Refining a helical minibinder against a MazG-like protein

A phenylalanine stood out from a helix of the target, a MazG-like family protein from Clostridiaceae, offering a broad aromatic surface among small, polar and charged neighbours. A 63-residue minibinder was modelled with its two helices lying along this site. All structures and outcomes here came from computer prediction, and nothing was measured in a laboratory.

Target sequence: MFSSDELNILDNIKLIENYKAFLLSSVADLFTSMAKGNKSSTDEIIDELSEIIILSYMLGRRLGISFSEIDDKIVKKLKLGLLKEETDTQYQDCAKLISYIKEGREV

Starting binder sequence: MTMKELIEKQKGKIAELKELKKEVKEENPPDDKEAQEQIKQIDIALAVTELALAIAEKNLAAQ

Folding the sequences together gives this model.
Amino acid sequence: MFSSDELNILDNIKLIENYKAFLLSSVADLFTSMAKGNKSSTDEIIDELSEIIILSYMLGRRLGISFSEIDDKIVKKLKLGLLKEETDTQYQDCAKLISYIKEGREV
Amino acid sequence: MTMKELIEKQKGKIAELKELKKEVKEENPPDDKEAQEQIKQIDIALAVTELALAIAEKNLAAQ
Repeated sequence: MFSSDELNILDNIKLIENYKAFLLSSVADLFTSMAKGNKSSTDEIIDELSEIIILSYMLGRRLGISFSEIDDKIVKKLKLGLLKEETDTQYQDCAKLISYIKEGREV
Repeated sequence: MTMKELIEKQKGKIAELKELKKEVKEENPPDDKEAQEQIKQIDIALAVTELALAIAEKNLAAQ
């Protein structure tokens, strides 16, 4: 017989394994949609990308990582990307995403 | 969604991708550059989906 704490730990482990499987499935769905060419819709791509993003945050939360810790690391990685020699397109995309994240956090 | 449901979804996706690959091959000449690129992308999607299936089956077996 498991204690209440042991059942919570086992439930968390199961949830972590489920999030990992769902995350990979969402990536597979994205690759499938992109392989269809013009037979896939923008709405399908948005659904798949959003699921990947959601599952990444939810998995992080189950691992004890806060949403803000993930966002802070994203901005740090993007800033490092600005310092590298990259194409003008890649540079502009990094800068735009940094600005978007900072505006989204100013409620 | 359960691991059993995820496994069945992934098996269905594999069948769909194999059928799509067959259709692309039948509907296009073998030297069509766009069709060959699409076949390559289908093969990549198949590989990712088969990996996802293997991981889901491992998770189910661990339950």

The binder's second helix covered that phenylalanine, target Phe31, along with Leu24 and Ala28. Its first helix ran from target Phe22 past Ser25 and Asp29 to Lys36. Each round was compared with the parent, meaning the best design up to that point, and every mutation was made in the binder.

Round 1 made Val48→Leu in the second helix, for a predicted gain. Valine had touched target Val27, Ala28 and Phe31, whereas leucine kept only Ala28 and Phe31, and binder Lys13 lost its contact with target Thr32. The benefit therefore probably lay in the quality of the fit, since leucine reaches farther and suits a helix better than valine. This design became the parent.

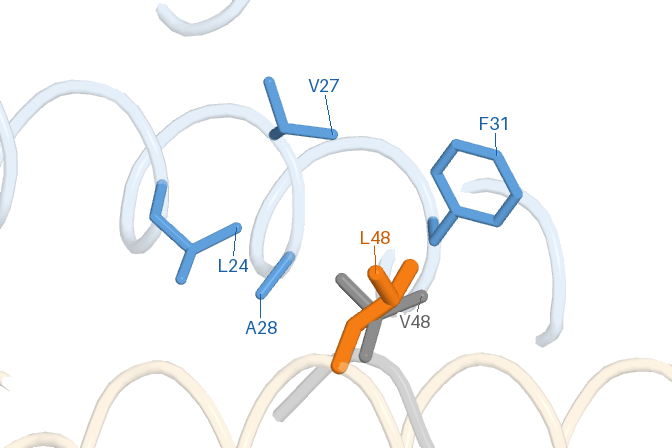
Val48→Leu beside target Leu24, Val27, Ala28 and Phe31, with the old side chain gray, the new one orange and target residues blue. These views use one predicted model apiece and draw its polar contacts as dashes; the discussion ignores those that don't recur across predictions.

In round 2, Ala45→Gly was predicted to destabilize the complex. The alanine methyl group, on the second helix, had rested against target Phe31, while glycine only grazed Thr32. Removing it probably left a gap beside the ring and loosened the helix. Alanine stayed.

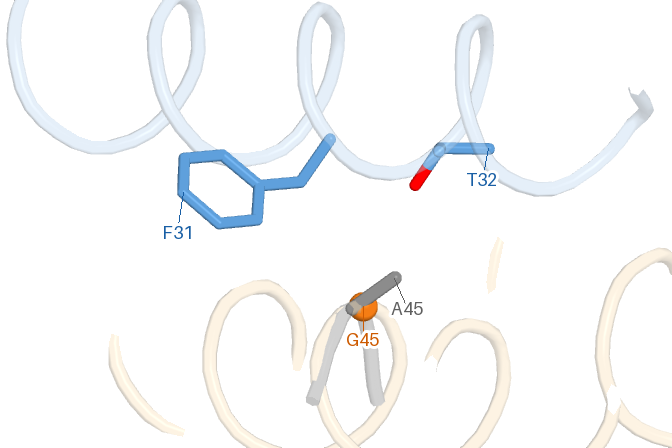
Ala45→Gly with target Phe31 and Thr32.

Lys13→Ala, in round 3, left predicted stability about the same. In the parent, this first-helix lysine formed a salt bridge with target Asp29. Alanine made no lasting contact, though binder Ala52 picked up target Ser25. The bridge seemed dispensable, perhaps because binder Lys9 also lay near Asp29. The parent was kept.

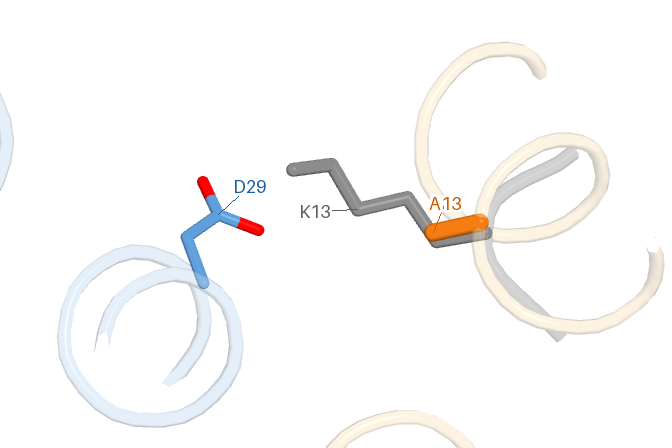
Lys13→Ala with target Asp29.

Round 4 combined Gln10→Ser + Glu16→Thr + Ile42→Phe, with no clear predicted change. On the first helix, serine gave up a faint contact with target Ser25, and threonine lost the salt bridge to target Lys36. On the second, phenylalanine lay against target Ala35 and Lys36, where isoleucine had only brushed Ala35. Binder Ala52 also met target Ser25, and binder Lys58 paired with target Glu17. Opposing effects may have cancelled, and none of the mutations was kept.

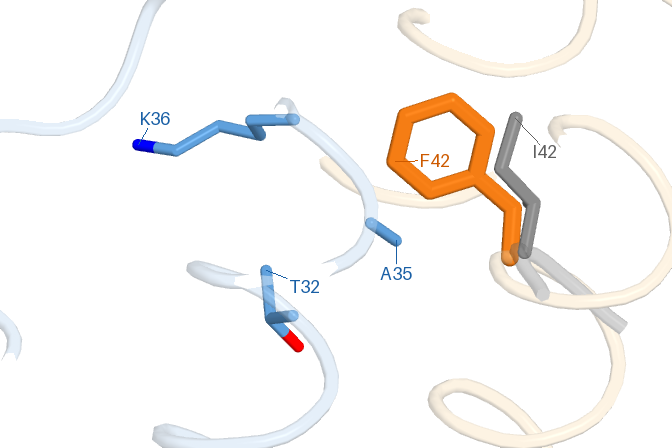
Ile42→Phe with target Thr32, Ala35 and Lys36.

Round 5 tried Gln10→Lys alone, and it was predicted to stabilize the complex. Glutamine had hardly reached target Ser25. Lysine lay against that serine, hydrogen-bonded to both its side chain and its backbone, and formed a salt bridge with target Asp29. Binder Ala52 again touched Ser25. A long, flexible chain ending in a positive hydrogen-bond donor appeared well matched to this polar, acidic patch, and Lys10 was carried forward.

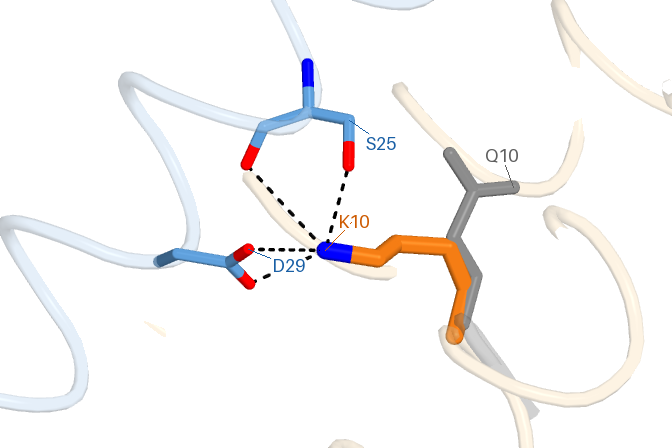
Gln10→Lys with target Ser25 and Asp29.

With Lys10→Ile, round 6 brought a large predicted loss. The hydrogen bonds to target Ser25 and the salt bridge to Asp29 disappeared, leaving only a glancing contact with the serine. Isoleucine has neither a charge nor a side-chain donor to offer such partners, so lysine remained.

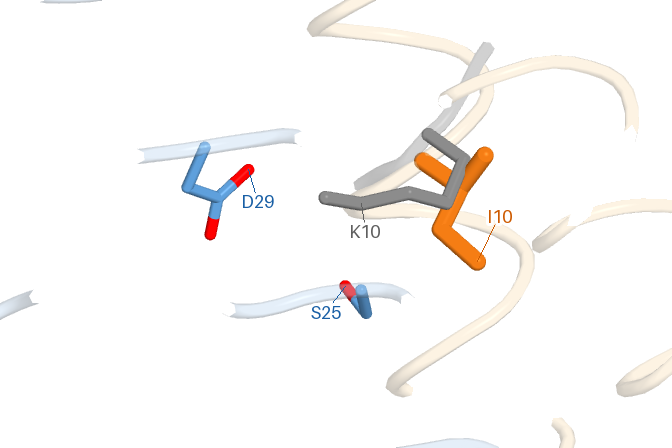
Lys10→Ile with target Ser25 and Asp29.

Lys10→Leu, in round 7, was predicted to destabilize the complex severely. Leucine likewise only skimmed target Ser25. Binder Lys9 formed a hydrogen bond to that serine and binder Gln63 touched target Lys14, but these did not compensate. Because leucine sits comfortably in helices, the missing polar bonds were a likelier cause than isoleucine's branched shape. The parent stood.

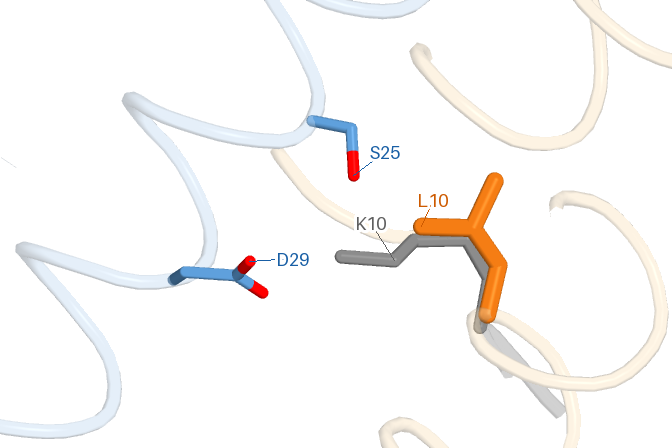
Lys10→Leu with target Ser25 and Asp29.

Round 8 introduced Met3→Asn at the start of the first helix, and the result was a predicted loss. Methionine had stretched across target Asn18, Ala21 and Phe22, while the shorter, polar asparagine scarcely reached Asn18. This largely nonpolar patch seemed to need a long hydrophobic cover, and methionine was retained.

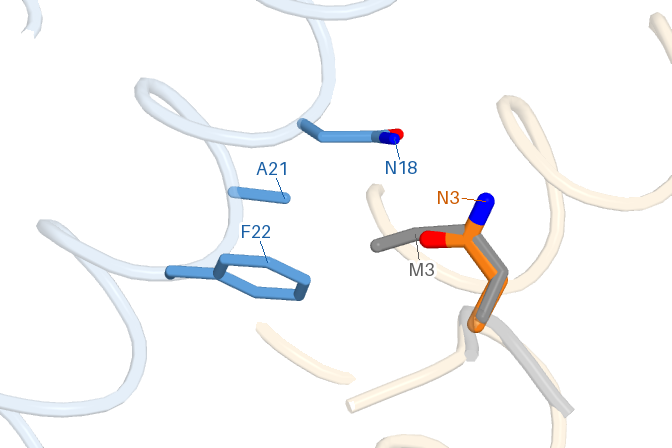
Met3→Asn with target Asn18, Ala21 and Phe22.

In round 9, Leu20→Met made little predicted difference. This first-helix residue still leaned on target Lys36 and now reached Ala35 too, while binder Gln63 touched target Lys14. Either side chain could apparently lie along the hydrocarbon part of a lysine, and the added reach earned nothing clear. Leucine stayed.

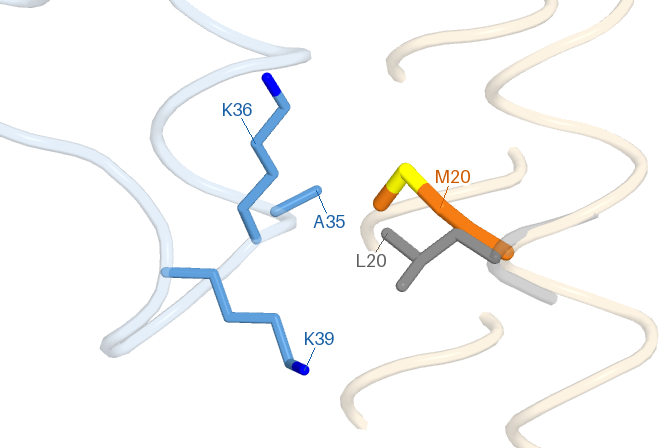
Leu20→Met with target Ala35, Lys36 and Lys39.

Leu48→Phe gave a predicted loss in round 10. The ring kept leucine's contacts with target Ala28 and Phe31 and added Leu24 and Val27. Wider contact did not mean a better fit, possibly because the rigid ring was too bulky for the space between the helices. The mutation was dropped.

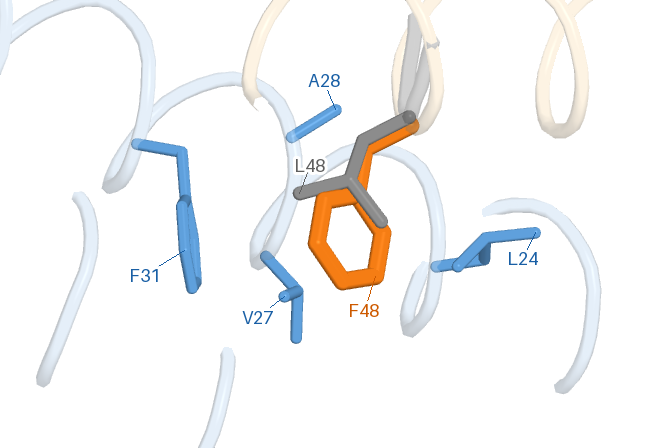
Leu48→Phe with target Leu24, Val27, Ala28 and Phe31.

Round 11 made the reversion Leu48→Val, which was predicted to destabilize the complex. In this parent, valine touched only target Ala28 and fell short of Phe31, and binder Ala52 lost target Ser25. Together with rounds 1 and 10, this suggested a preference for intermediate size at position 48, and leucine was kept.

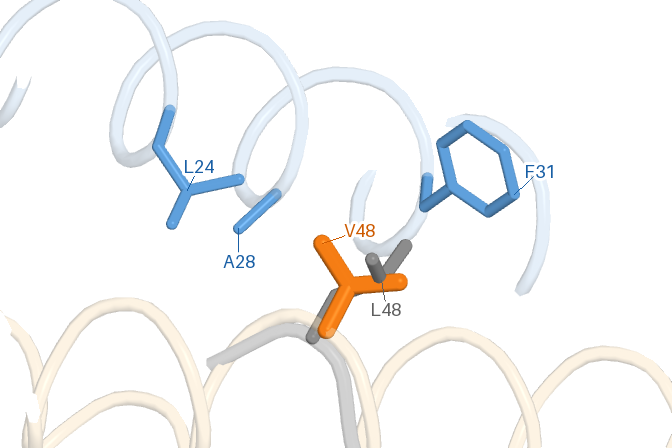
Leu48→Val with target Leu24, Ala28 and Phe31.

Lys9→Arg, in round 12, was predicted to be roughly neutral. Arginine preserved this first-helix position's salt bridge with target Asp29, and binder Gln63 touched target Lys14. Either positive group seemed to serve, so the parent went unchanged.

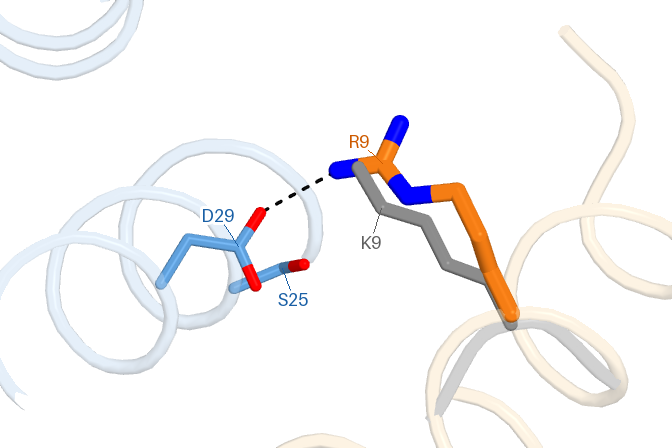
Lys9→Arg with target Ser25 and Asp29.

Round 13 tested Gln41→Met on the second helix, and predicted stability hardly moved. Methionine kept glutamine's contact with target Ala35 and added Met34, while binder Gln63 again met target Lys14. Extra nonpolar contact toward the end of the site apparently mattered little, and glutamine remained.

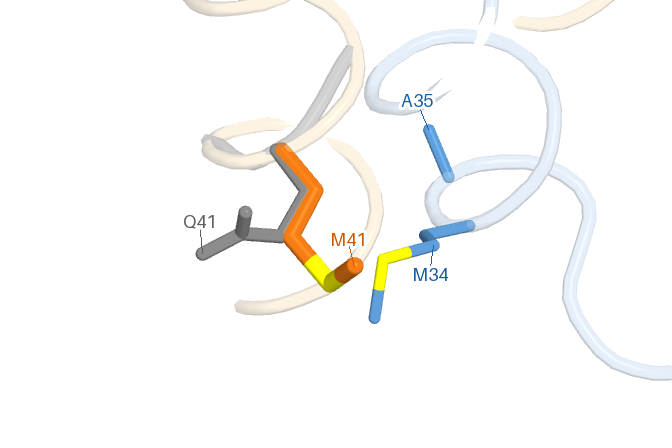
Gln41→Met with target Met34 and Ala35.

A predicted loss followed Lys10→His in round 14. Histidine still touched and hydrogen-bonded to target Ser25, but lacked the bond to its backbone and the salt bridge to Asp29. Binder Leu6 also lost target Ala21, and binder Ala52 lost Ser25. Shorter and mostly uncharged, histidine seemed to do part of lysine's job, consistent with a smaller penalty than isoleucine or leucine incurred. Lysine was retained.

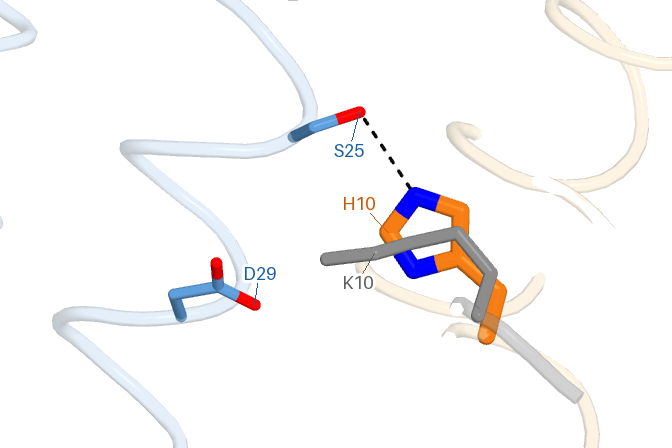
Lys10→His with target Ser25 and Asp29.

In round 15, Met1→Tyr at the binder's N-terminus was predicted to destabilize the complex. Methionine had nestled against target Phe22, which tyrosine only grazed. Aromatic rings can pair well, but here the flexible chain presumably found the surface more easily. Methionine stayed.

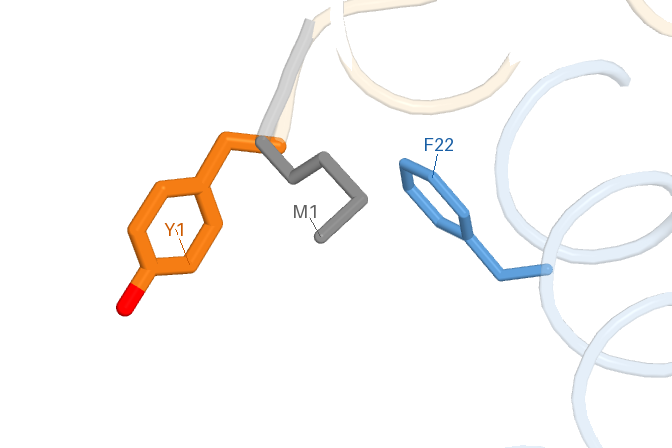
Met1→Tyr with target Phe22.

Gln63→Asn, at the C-terminus, produced no appreciable predicted change in round 16. Glutamine had lightly touched target Lys14 and Asn18, and asparagine settled against Lys14. That contact had already appeared in several rounds without a benefit, so it probably contributed little. The parent was kept.

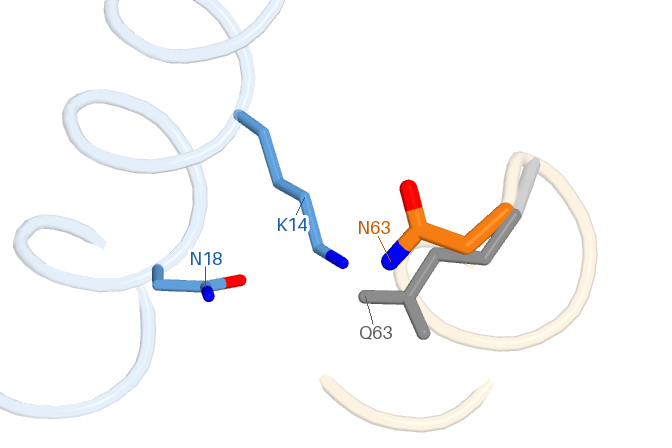
Gln63→Asn with target Lys14 and Asn18.

Round 17 made Ile55→Leu on the second helix and yielded a predicted gain. Isoleucine had contacted target Ala21 and Leu24, whereas leucine shifted to Lys20 and Ala21. Binder Lys58 gained a salt bridge with target Glu17, and binder Leu51 lost target Leu24. These trades did not plainly explain the result, though leucine's shape and greater helix preference may have helped. This design became the parent.

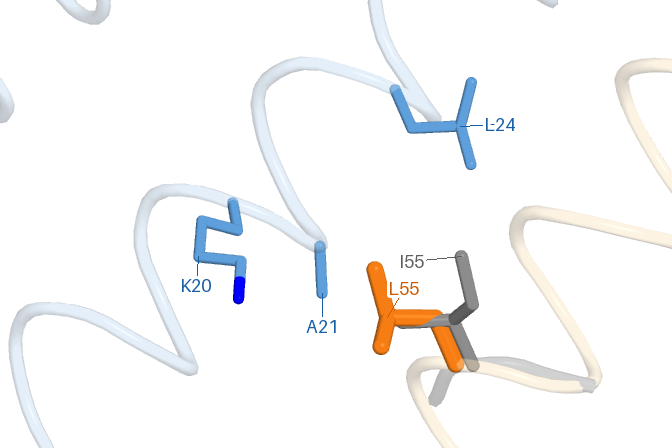
Ile55→Leu with target Lys20, Ala21 and Leu24.

In round 18, Ile7→Val + Thr49→Asn + Asn59→Thr was predicted to stabilize the complex. Position 7, on the first helix, made no persistent target contact before or after. On the second helix, Asn49 hydrogen-bonded to target Thr32, where threonine had only brushed Ala28 and Thr32. Thr59 stayed against target Glu17 but lacked asparagine's hydrogen bond to its backbone. Binder Gln63 touched target Lys14 and hydrogen-bonded to Asn18, while the bridge from binder Lys58 to Glu17 disappeared. The new hydrogen bonds may have helped, but no mutation was tested separately, so none could take the credit. All three were kept.

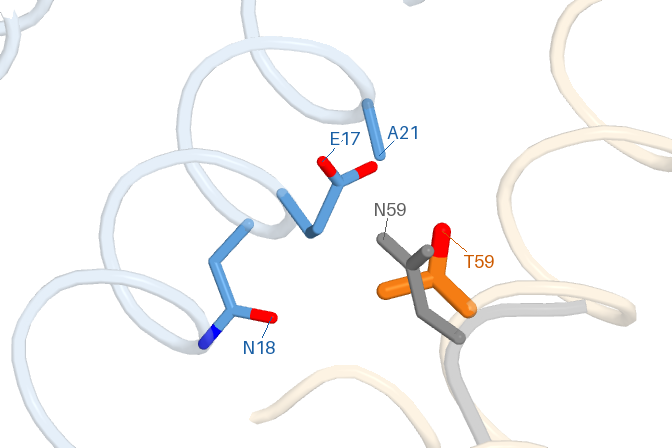
Asn59→Thr with target Glu17, Asn18 and Ala21.

That design was the best overall, with a confidently modelled interface and a large predicted gain over the start. It carried Ile7→Val + Gln10→Lys + Val48→Leu + Thr49→Asn + Ile55→Leu + Asn59→Thr. In its model, binder Leu51 and Leu55 both touched target Leu24, and binder Glu23 formed a salt bridge with target Lys39.

Final binder sequence: MTMKELVEKKKGKIAELKELKKEVKEENPPDDKEAQEQIKQIDIALALNELALALAEKTLAAQ

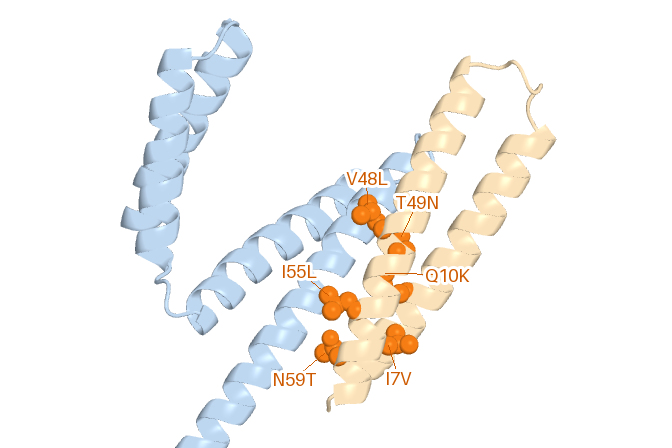
The whole final complex, with the target pale blue, the binder pale orange and side chains that differ from the start shown as orange spheres.

Taken together, the predictions favored a binder that combined well-fitted nonpolar side chains with a polar anchor. Target Ser25 and Asp29 were best served by lysine at binder position 10, which supplied reach, hydrogen bonds and positive charge. Around target Phe31 and Ala28, the preferred residues were leucine at 48 and alanine at 45. Flexible methionines at 1 and 3 suited target Phe22, and leucine was favored over isoleucine at 55, beside target Ala21. Asparagine at 49, facing target Thr32, was supported only as part of a combination.

The predictions argued against hydrophobic residues or histidine at binder position 10, valine or phenylalanine at 48, glycine at 45, asparagine at 3 and tyrosine at 1. Positions 9, 13, 20, 41 and 63 tolerated the replacements tried. Touching more of the target was not enough for a predicted gain, which seemed to depend more on matching each side chain's size and chemistry to the surface it faced.